Q: How can a nanobody grip a surface where aromatic rings and prolines lie among charged side chains and exposed backbone? The target is a cupin type-2 domain-containing protein from a Clostridiales bacterium.

Target sequence: MTEKTYQMKPAPEALQGHWADTILYRDDAAILHEFLPKGGEVPPHSVPHAVFIVILKGAVHVASGSLTYTRYPAGTVVEIPPGDIAGVRNEEDEIAEFFVFKAGA

Starting nanobody: QVQLQESGGGLVQAGGSLRLSCAASGNIDALFDMGWYRQAPGKEREFVAAITYTGYTSYADSVKGRFTISRDNAKNTVYLQMNSLKPEDTAVYYCASFPQYYWGQGTQVTVSS

Computed backbone of the complex, before any changes:
């Protein structure tokens, strides 16, 4: 059998701020599962790989390259080019749930 | 649980240098990225520099060529070498870790003219 599987941690019953689970972290890929409550922030930083933010619930504000945050609702996939400084905020009451995919570690 | 402790701040004359350290302790067996952020009075916290666990670095435009981030994984410590300091660099400097988002308490850097 050639497929591999990775187990996600169960989401916490109650969030105590920003929560993230590293599902996999390899030289060629990383996948994180995140919950971001109101006022939470993924601080701006950069990686040398494309990053995809897949928004499942709520909305997040994303800034990439510039410092202008733009709102993206659930159902959006946001692509961050390699090397761009990017950050994520949740300015709304609904907890945001999203995945982060990196095309490398 | 991870704790981050900044050190190395202080008062320095414009044109001078400081080296900040951020030591990580606790359950740090997982590899993580580290960054430096700063907050001046009345301003939002802003990005300064970051380093991935693999050594990839990034810098805010305002500090490129003057600041250098580095890490010593054996000591679980990240450093910010700050050269050619300007009064505009005056701020509380914070370190942060990723993807588990821990913050240090901050260290004051004051650059006098």
């Amino acid at each position: 059998m050639t497929e591999k599987t990775y187990q996600m941690k169960p989401a916490p019953e109650a969030l105590q701020g920003h929560w993230a689970d590293t599902i996999l972290y390899r030289d060629d890929a990383a996948i994180l599962h995140e919950f971001l409550p109101k006022g939470g922030e993924v601080p701006p930083h950069s990686v040398p790989h494309a990053v995809f933010i897949v928004i499942l619930k709520g909305a997040v504000h994303v800034a990439s390259g510039s410092l202008t945050y733009t709102r993206y609702p659930a159902g959006t996939v946001v692509e961050i080019p390699p090397g761009d400084i990017a950050g994520v905020r949740n300015e709304e009451d609904e907890i945001a749930e999203f995945f982060v995919f990196k095309a490398g570690a | 649980q991870v704790q981050l402790q900044e050190s190395g701040g202080g008062l320095v004359q414009a044109g001078g240098s400081l080296r900040l350290s951020c030591a990580a302790s606790g359950n740090i067996d997982a590899l993580f990225d580290m960054g430096w952020y700063r907050q001046a009075p009345g301003k939002e916290r802003e990005f300064v520099a970051a380093i991935t666990y693999t050594g990839y670095t990034s810098y805010a435009d305002s500090v490129k060529g003057r600041f250098t981030i580095s890490r010593d994984n054996a000591k679980n410590t990240v450093y910010l070498q700050m050269n050619s300091l300007k009064p505009e660099d005056t701020a509380v400097y914070y370190c942060a870790s990723f993807p588990q988002y821990y913050w240090g308490q901050g260290t004051q850097v004051t650059v006098s003219s």

A: It needs nonpolar surface against the rings and well-placed partners for the polar groups. All structures and effects here are computed predictions of the interface, not measurements. Numbering runs sequentially along each chain, without an antibody scheme.

Q: What's the predicted effect of isoleucine in place of the binder's Thr57?

A: Positive. Neither side chain at this CDR2 position touches the target steadily, so contacts don't explain the gain. Ile57 joins the parent sequence, the best so far, on which each variant is built.

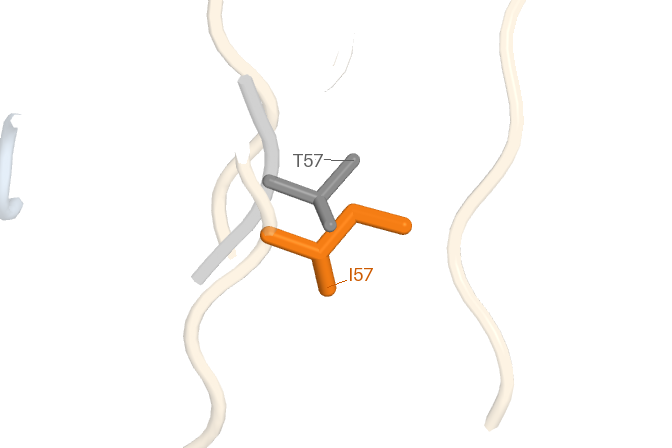
Isoleucine in place of Thr57, with no target residue near enough to draw; close-ups show old side chains gray, new ones orange and target residues blue. Throughout, dashed lines are the polar contacts of just the one model drawn; the text goes by what most predictions agree on, which may be fewer bonds.

Q: Does arginine in place of Tyr53 improve predicted binding?

A: No, it's roughly neutral, and the parent sequence stays. This CDR2 tyrosine rests against the target's Tyr25 and Asp27 and hydrogen-bonds to the Asp27 backbone. Arginine trades that for a salt bridge to Asp27, apparently an even exchange.

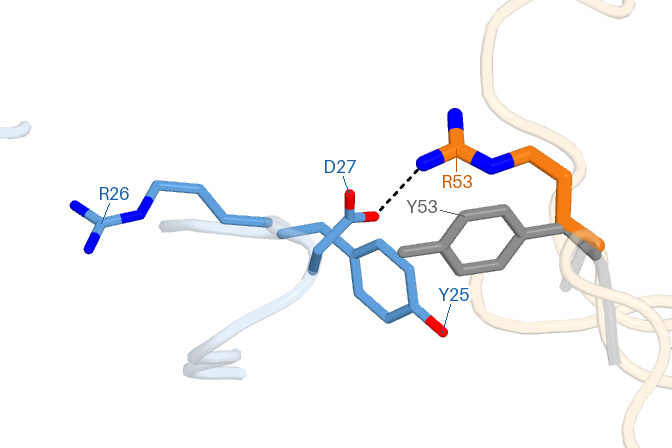
Arginine in place of Tyr53, beside target Tyr25, Arg26 and Asp27.

Q: Is predicted binding preserved with valine in place of Ala50, threonine in place of Ser58, phenylalanine in place of Pro99 and tryptophan in place of Tyr101?

A: No, it's reduced. The binder shifts, and position 58 loses its hydrogen bond to target Ser46. In CDR3, position 99 leaves target Tyr25, and Trp101 keeps only target Pro43. No single substitution can be blamed.

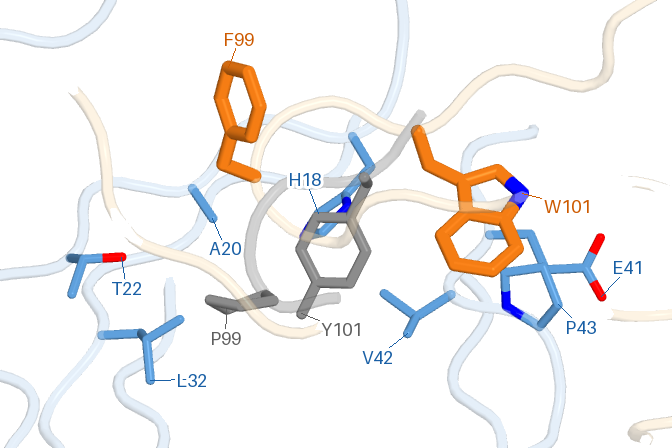
Tryptophan in place of Tyr101 and phenylalanine in place of Pro99, near target His18, Ala20 and Pro43.

Q: Say we put arginine in place of Tyr101. Predicted gain, loss, or no real change?

A: A large loss. Tyrosine lies against the target's His18, Ala20, Val42 and Pro43 and hydrogen-bonds to its Glu34. Arginine forms a salt bridge with Glu34 but lets go of Ala20 and Pro43, suggesting that charge cannot replace the ring's packing.

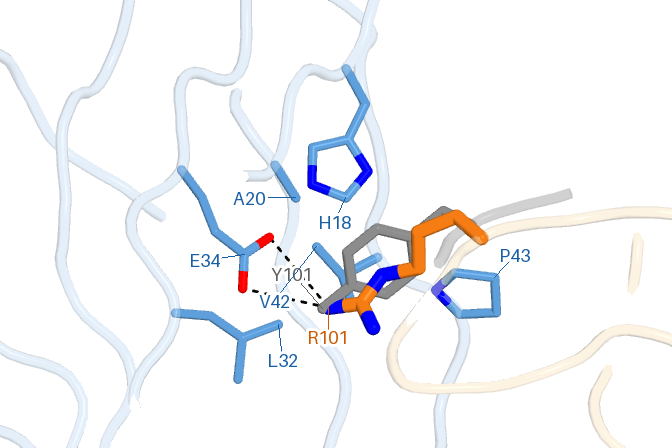
Arginine in place of Tyr101, near target His18, Glu34 and Val42.

Q: What's the predicted effect of valine in place of Tyr53, arginine in place of Tyr56, aspartate in place of Ala96 and valine in place of Pro99?

A: Strongly negative, with no reliable binding arrangement emerging. The variant removes two contacting CDR2 rings and puts a charge near target Pro43, but these effects can't be separated.

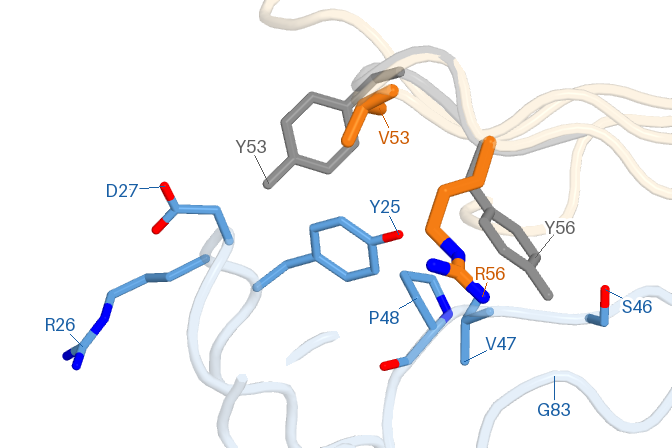
Valine in place of Tyr53 and arginine in place of Tyr56, overlaid on the parent's pose near target Tyr25, Asp27 and Pro48.

Q: Does arginine in place of Tyr56 alone improve predicted binding?

A: No, it makes it worse. Tyrosine covers the target's Ser46, Val47 and Pro48. Arginine hydrogen-bonds to the Pro48 backbone and reaches target His49, but the binder shifts and its Tyr53 loses target Asp27, which may outweigh the new contacts.

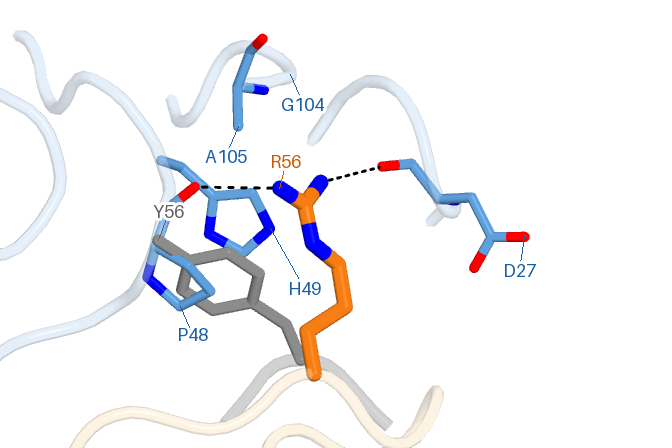
Arginine in place of Tyr56, with the old binder overlaid on the new pose, near target Pro48, His49 and Ala105.

Q: Is predicted binding preserved with just tryptophan in place of Tyr101?

A: No, it's reduced. Tryptophan meets the target's Val42, Pro43 and His45 but gives up His18, Ala20 and Glu34. The larger ring probably fits this spot less well.

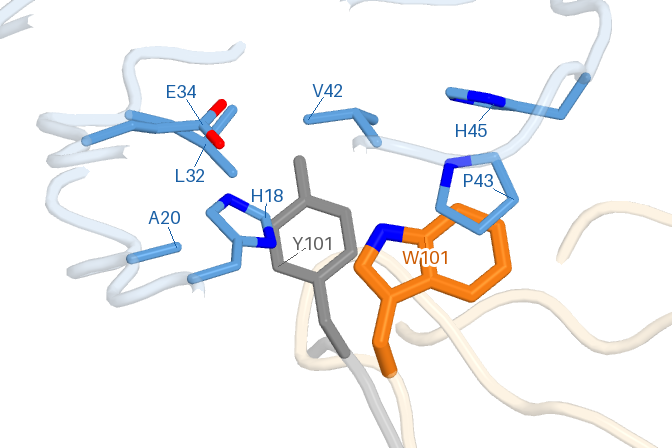
Tryptophan in place of Tyr101, near target Val42, Pro43 and His45.

Q: Say we put phenylalanine in place of Leu31, methionine in place of Tyr59, glutamate in place of Pro99 and lysine in place of Tyr101. What's the forecast?

A: A large loss, and no trustworthy pose. Binder Leu31 and Tyr59 only graze the target, so charging two CDR3 packing positions is the likelier cause, though it isn't isolated.

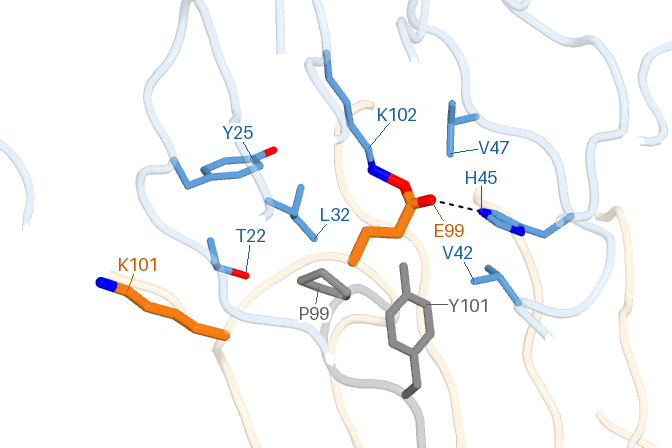
Glutamate in place of Pro99 and lysine in place of Tyr101, near target Tyr25, Leu32 and Val42.

Q: What's the predicted effect of serine in place of Pro99?

A: Strongly negative. Proline sits against target Tyr25, whereas serine only brushes the target's Ala20, Thr22 and Leu32, and the binder shifts. Proline may supply both nonpolar contact and a restrained backbone that shapes CDR3.

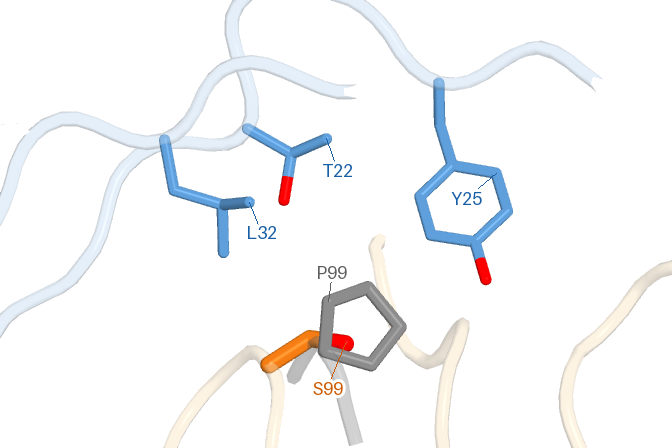
Serine in place of Pro99, near target Thr22, Tyr25 and Leu32.

Q: Does predicted binding improve with threonine in place of Leu31, threonine in place of Ser58, leucine in place of Phe98 and lysine in place of Tyr101?

A: No, it gets far worse, with no dependable placement of the binder. Both CDR3 rings that cover target Pro43 disappear, a plausible cause among several.

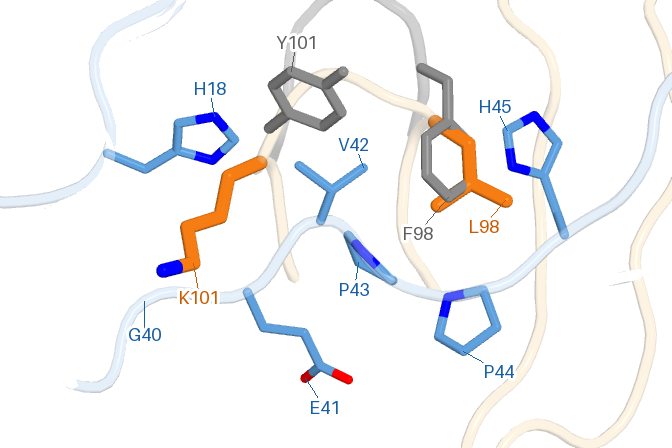
Lysine in place of Tyr101 and leucine in place of Phe98, overlaid on the parent's pose near target Pro43 and His45.

Q: Is predicted binding preserved with phenylalanine in place of Leu31, serine in place of Thr54, threonine in place of Ile57 and arginine in place of Ser58?

A: No, it's reduced. Ser54 gains a hydrogen bond to target Asp27, and Arg58 swaps one with target Ser46 for one with the target's Gly83 backbone. Meanwhile, binder Tyr53 leaves target Tyr25, and the helpful Ile57 is gone. Any of these could contribute.

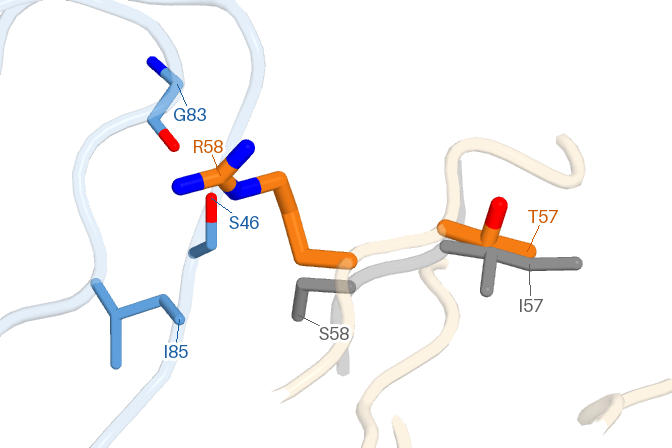
Arginine in place of Ser58 and threonine in place of Ile57, near target Ser46, Gly83 and Ile85.

Q: Say we put alanine in place of Asp33. Predicted gain, loss, or no real change?

A: A large loss. This CDR1 aspartate hydrogen-bonds to target Tyr25, which a methyl group cannot do. Binder Tyr53 and Tyr101 also lose contacts, so the aspartate may steady the wider interface.

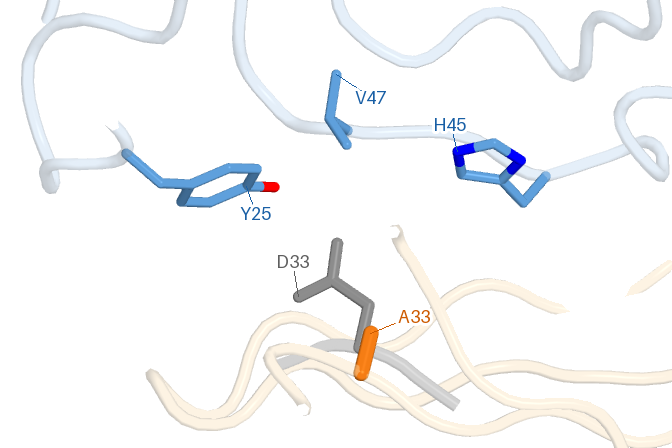
Alanine in place of Asp33, near target Tyr25, His45 and Val47.

Q: What's the predicted effect of tyrosine in place of Phe98?

A: Negative. The ring stays on the target's Pro43 and His45 and adds a hydrogen bond to its Pro44 backbone. However, binder Tyr53 loses target Asp27 and binder Pro99 loses target Tyr25. Accommodating the hydroxyl may cost more than it earns.

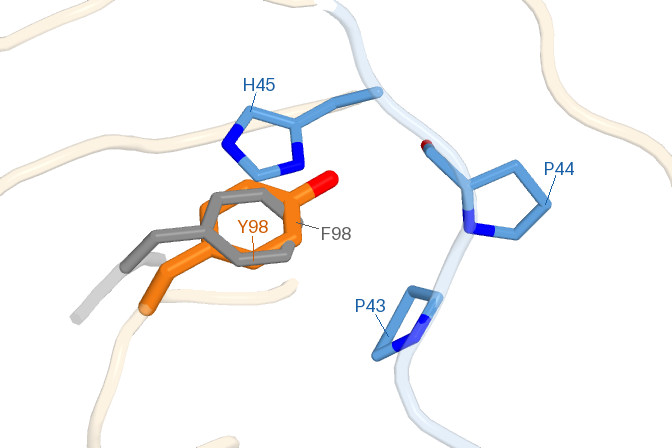
Tyrosine in place of Phe98, beside target Pro43, Pro44 and His45.

Q: Does alanine in place of Pro99 improve predicted binding?

A: No, it makes it far worse, leaving no convincing pose. Alanine is nonpolar yet fares badly like serine, which points to proline's ring shape or rigidity.

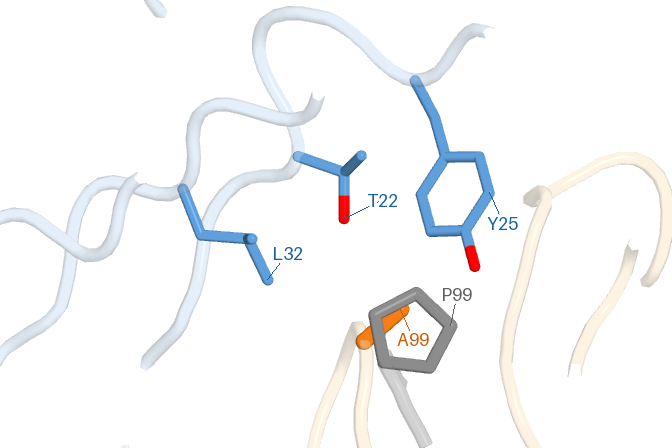
Alanine in place of Pro99, near target Thr22, Tyr25 and Leu32.

Q: Is predicted binding preserved with valine in place of Tyr56?

A: No, it's greatly reduced, and the binder's placement becomes uncertain. Valine is probably too short to reach across the target loop from Ser46 to Pro48.

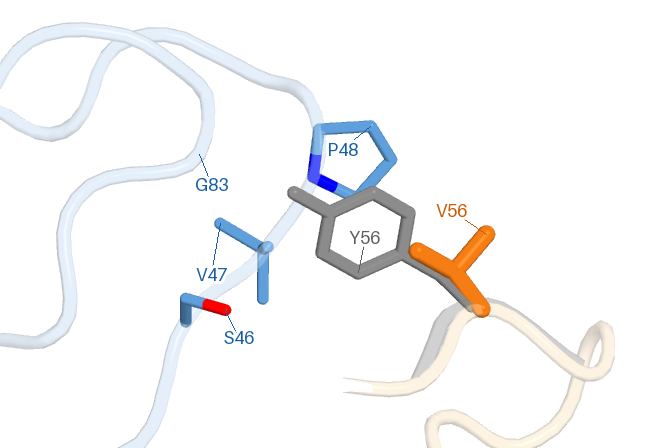
Valine in place of Tyr56, overlaid on the parent's pose near target Ser46, Val47 and Pro48.

Q: Say we put aspartate in place of Thr52, lysine in place of Tyr56, asparagine in place of Gln100 and phenylalanine in place of Tyr101. What's the forecast?

A: A gain, and this becomes the parent sequence. The binder shifts, and Asp52, where threonine hardly touched, hydrogen-bonds to target Tyr25. Lys56 reaches the target's His49 and Asp27, forming a salt bridge and a backbone hydrogen bond with the latter. Asn100 bonds to the target's Ala20 backbone instead of its Thr22, while Phe101 keeps target Pro43 but loses Glu34. Binder Asp33 also pairs with target Lys102. The credit belongs to the combination.

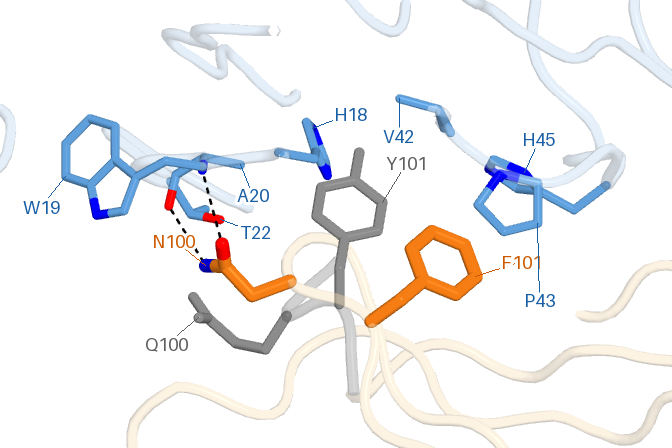
Phenylalanine in place of Tyr101 and asparagine in place of Gln100, near target Ala20, Thr22 and Pro43.

Q: On this parent sequence, what's the predicted effect of arginine in place of Tyr53?

A: Neutral, so tyrosine stays. Both residues lie against target Tyr25 and hydrogen-bond to its backbone, which may explain the tolerance, although binder Lys56 loses its salt bridge.

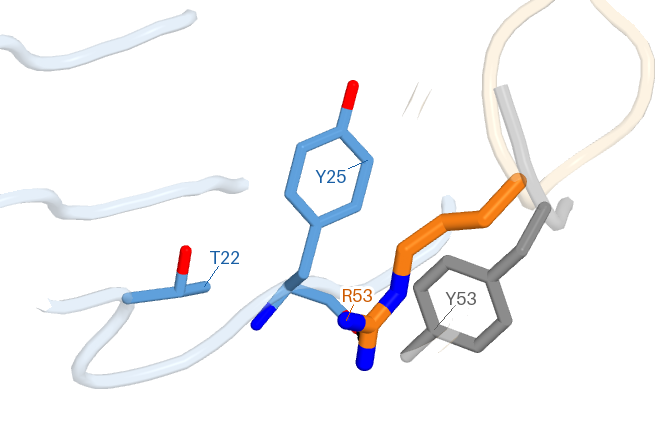
Arginine in place of Tyr53, near target Thr22 and Tyr25.

Q: Does tryptophan in place of Thr54 improve predicted binding?

A: Yes, and it is kept. Threonine only skims the target's Tyr25, Arg26 and Asp27, while tryptophan settles against all three, and binder Tyr53 gains a backbone hydrogen bond to Tyr25. The broad ring seems to outweigh losing Asp52's contacts with Tyr25 and the Lys56 salt bridge.

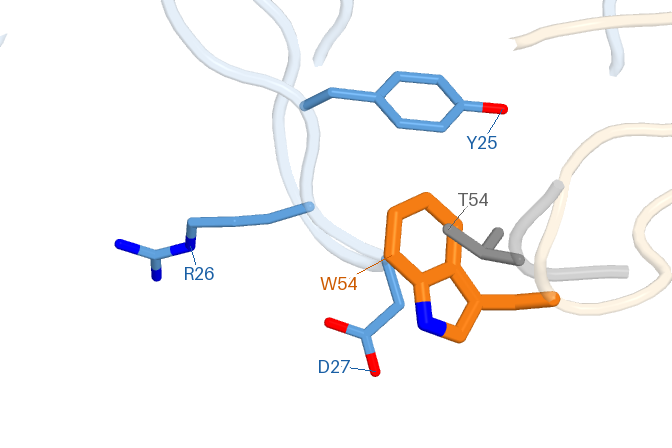
Tryptophan in place of Thr54, beside target Tyr25, Arg26 and Asp27.

Q: Which design is best overall?

A: That variant, carrying Asp52, Trp54, Lys56, Ile57, Asn100 and Phe101. It has a confidently modelled interface and is predicted to bind far better than the starting nanobody.

Final sequence: QVQLQESGGGLVQAGGSLRLSCAASGNIDALFDMGWYRQAPGKEREFVAAIDYWGKISYADSVKGRFTISRDNAKNTVYLQMNSLKPEDTAVYYCASFPNFYWGQGTQVTVSS

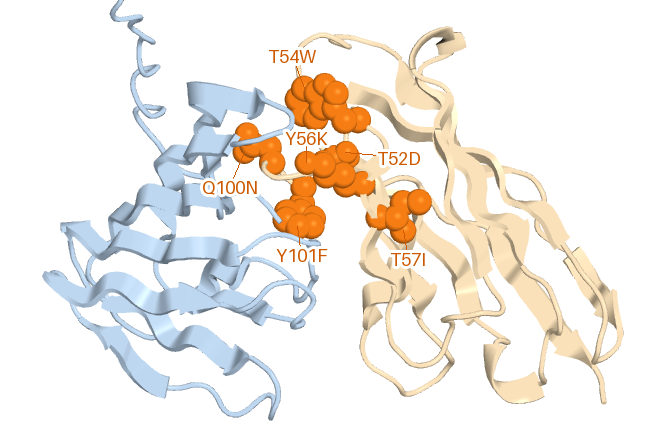
The final complex, with the target pale blue, the binder pale orange and side chains that differ from the start as orange spheres.

Q: What does this target want from a binder?

A: The predictions favor surrounding target Tyr25 with the binder's Phe32, Asp33, Tyr53 and Trp54, combining ring packing with hydrogen bonds. Asp33 also answers target Lys102, and position 53 tolerates arginine.

On the target loop from Pro43 to His45, they favor the binder's framework Tyr37 and Phe47, phenylalanine at 98 and a six-membered aromatic ring at 101. Binder Pro99 and Asn100 meet target Ala20, and binder Ser58 hydrogen-bonds to target Ser46. Position 56 seems to need reach, from tyrosine or, with its companion substitutions, lysine.

They disfavor replacing Pro99, stripping Asp33 of its carboxylate, shortening position 56, adding a hydroxyl at 98, and putting positive charge or extra bulk at 101. A new hydrogen bond or salt bridge is a poor bargain here when it costs established packing.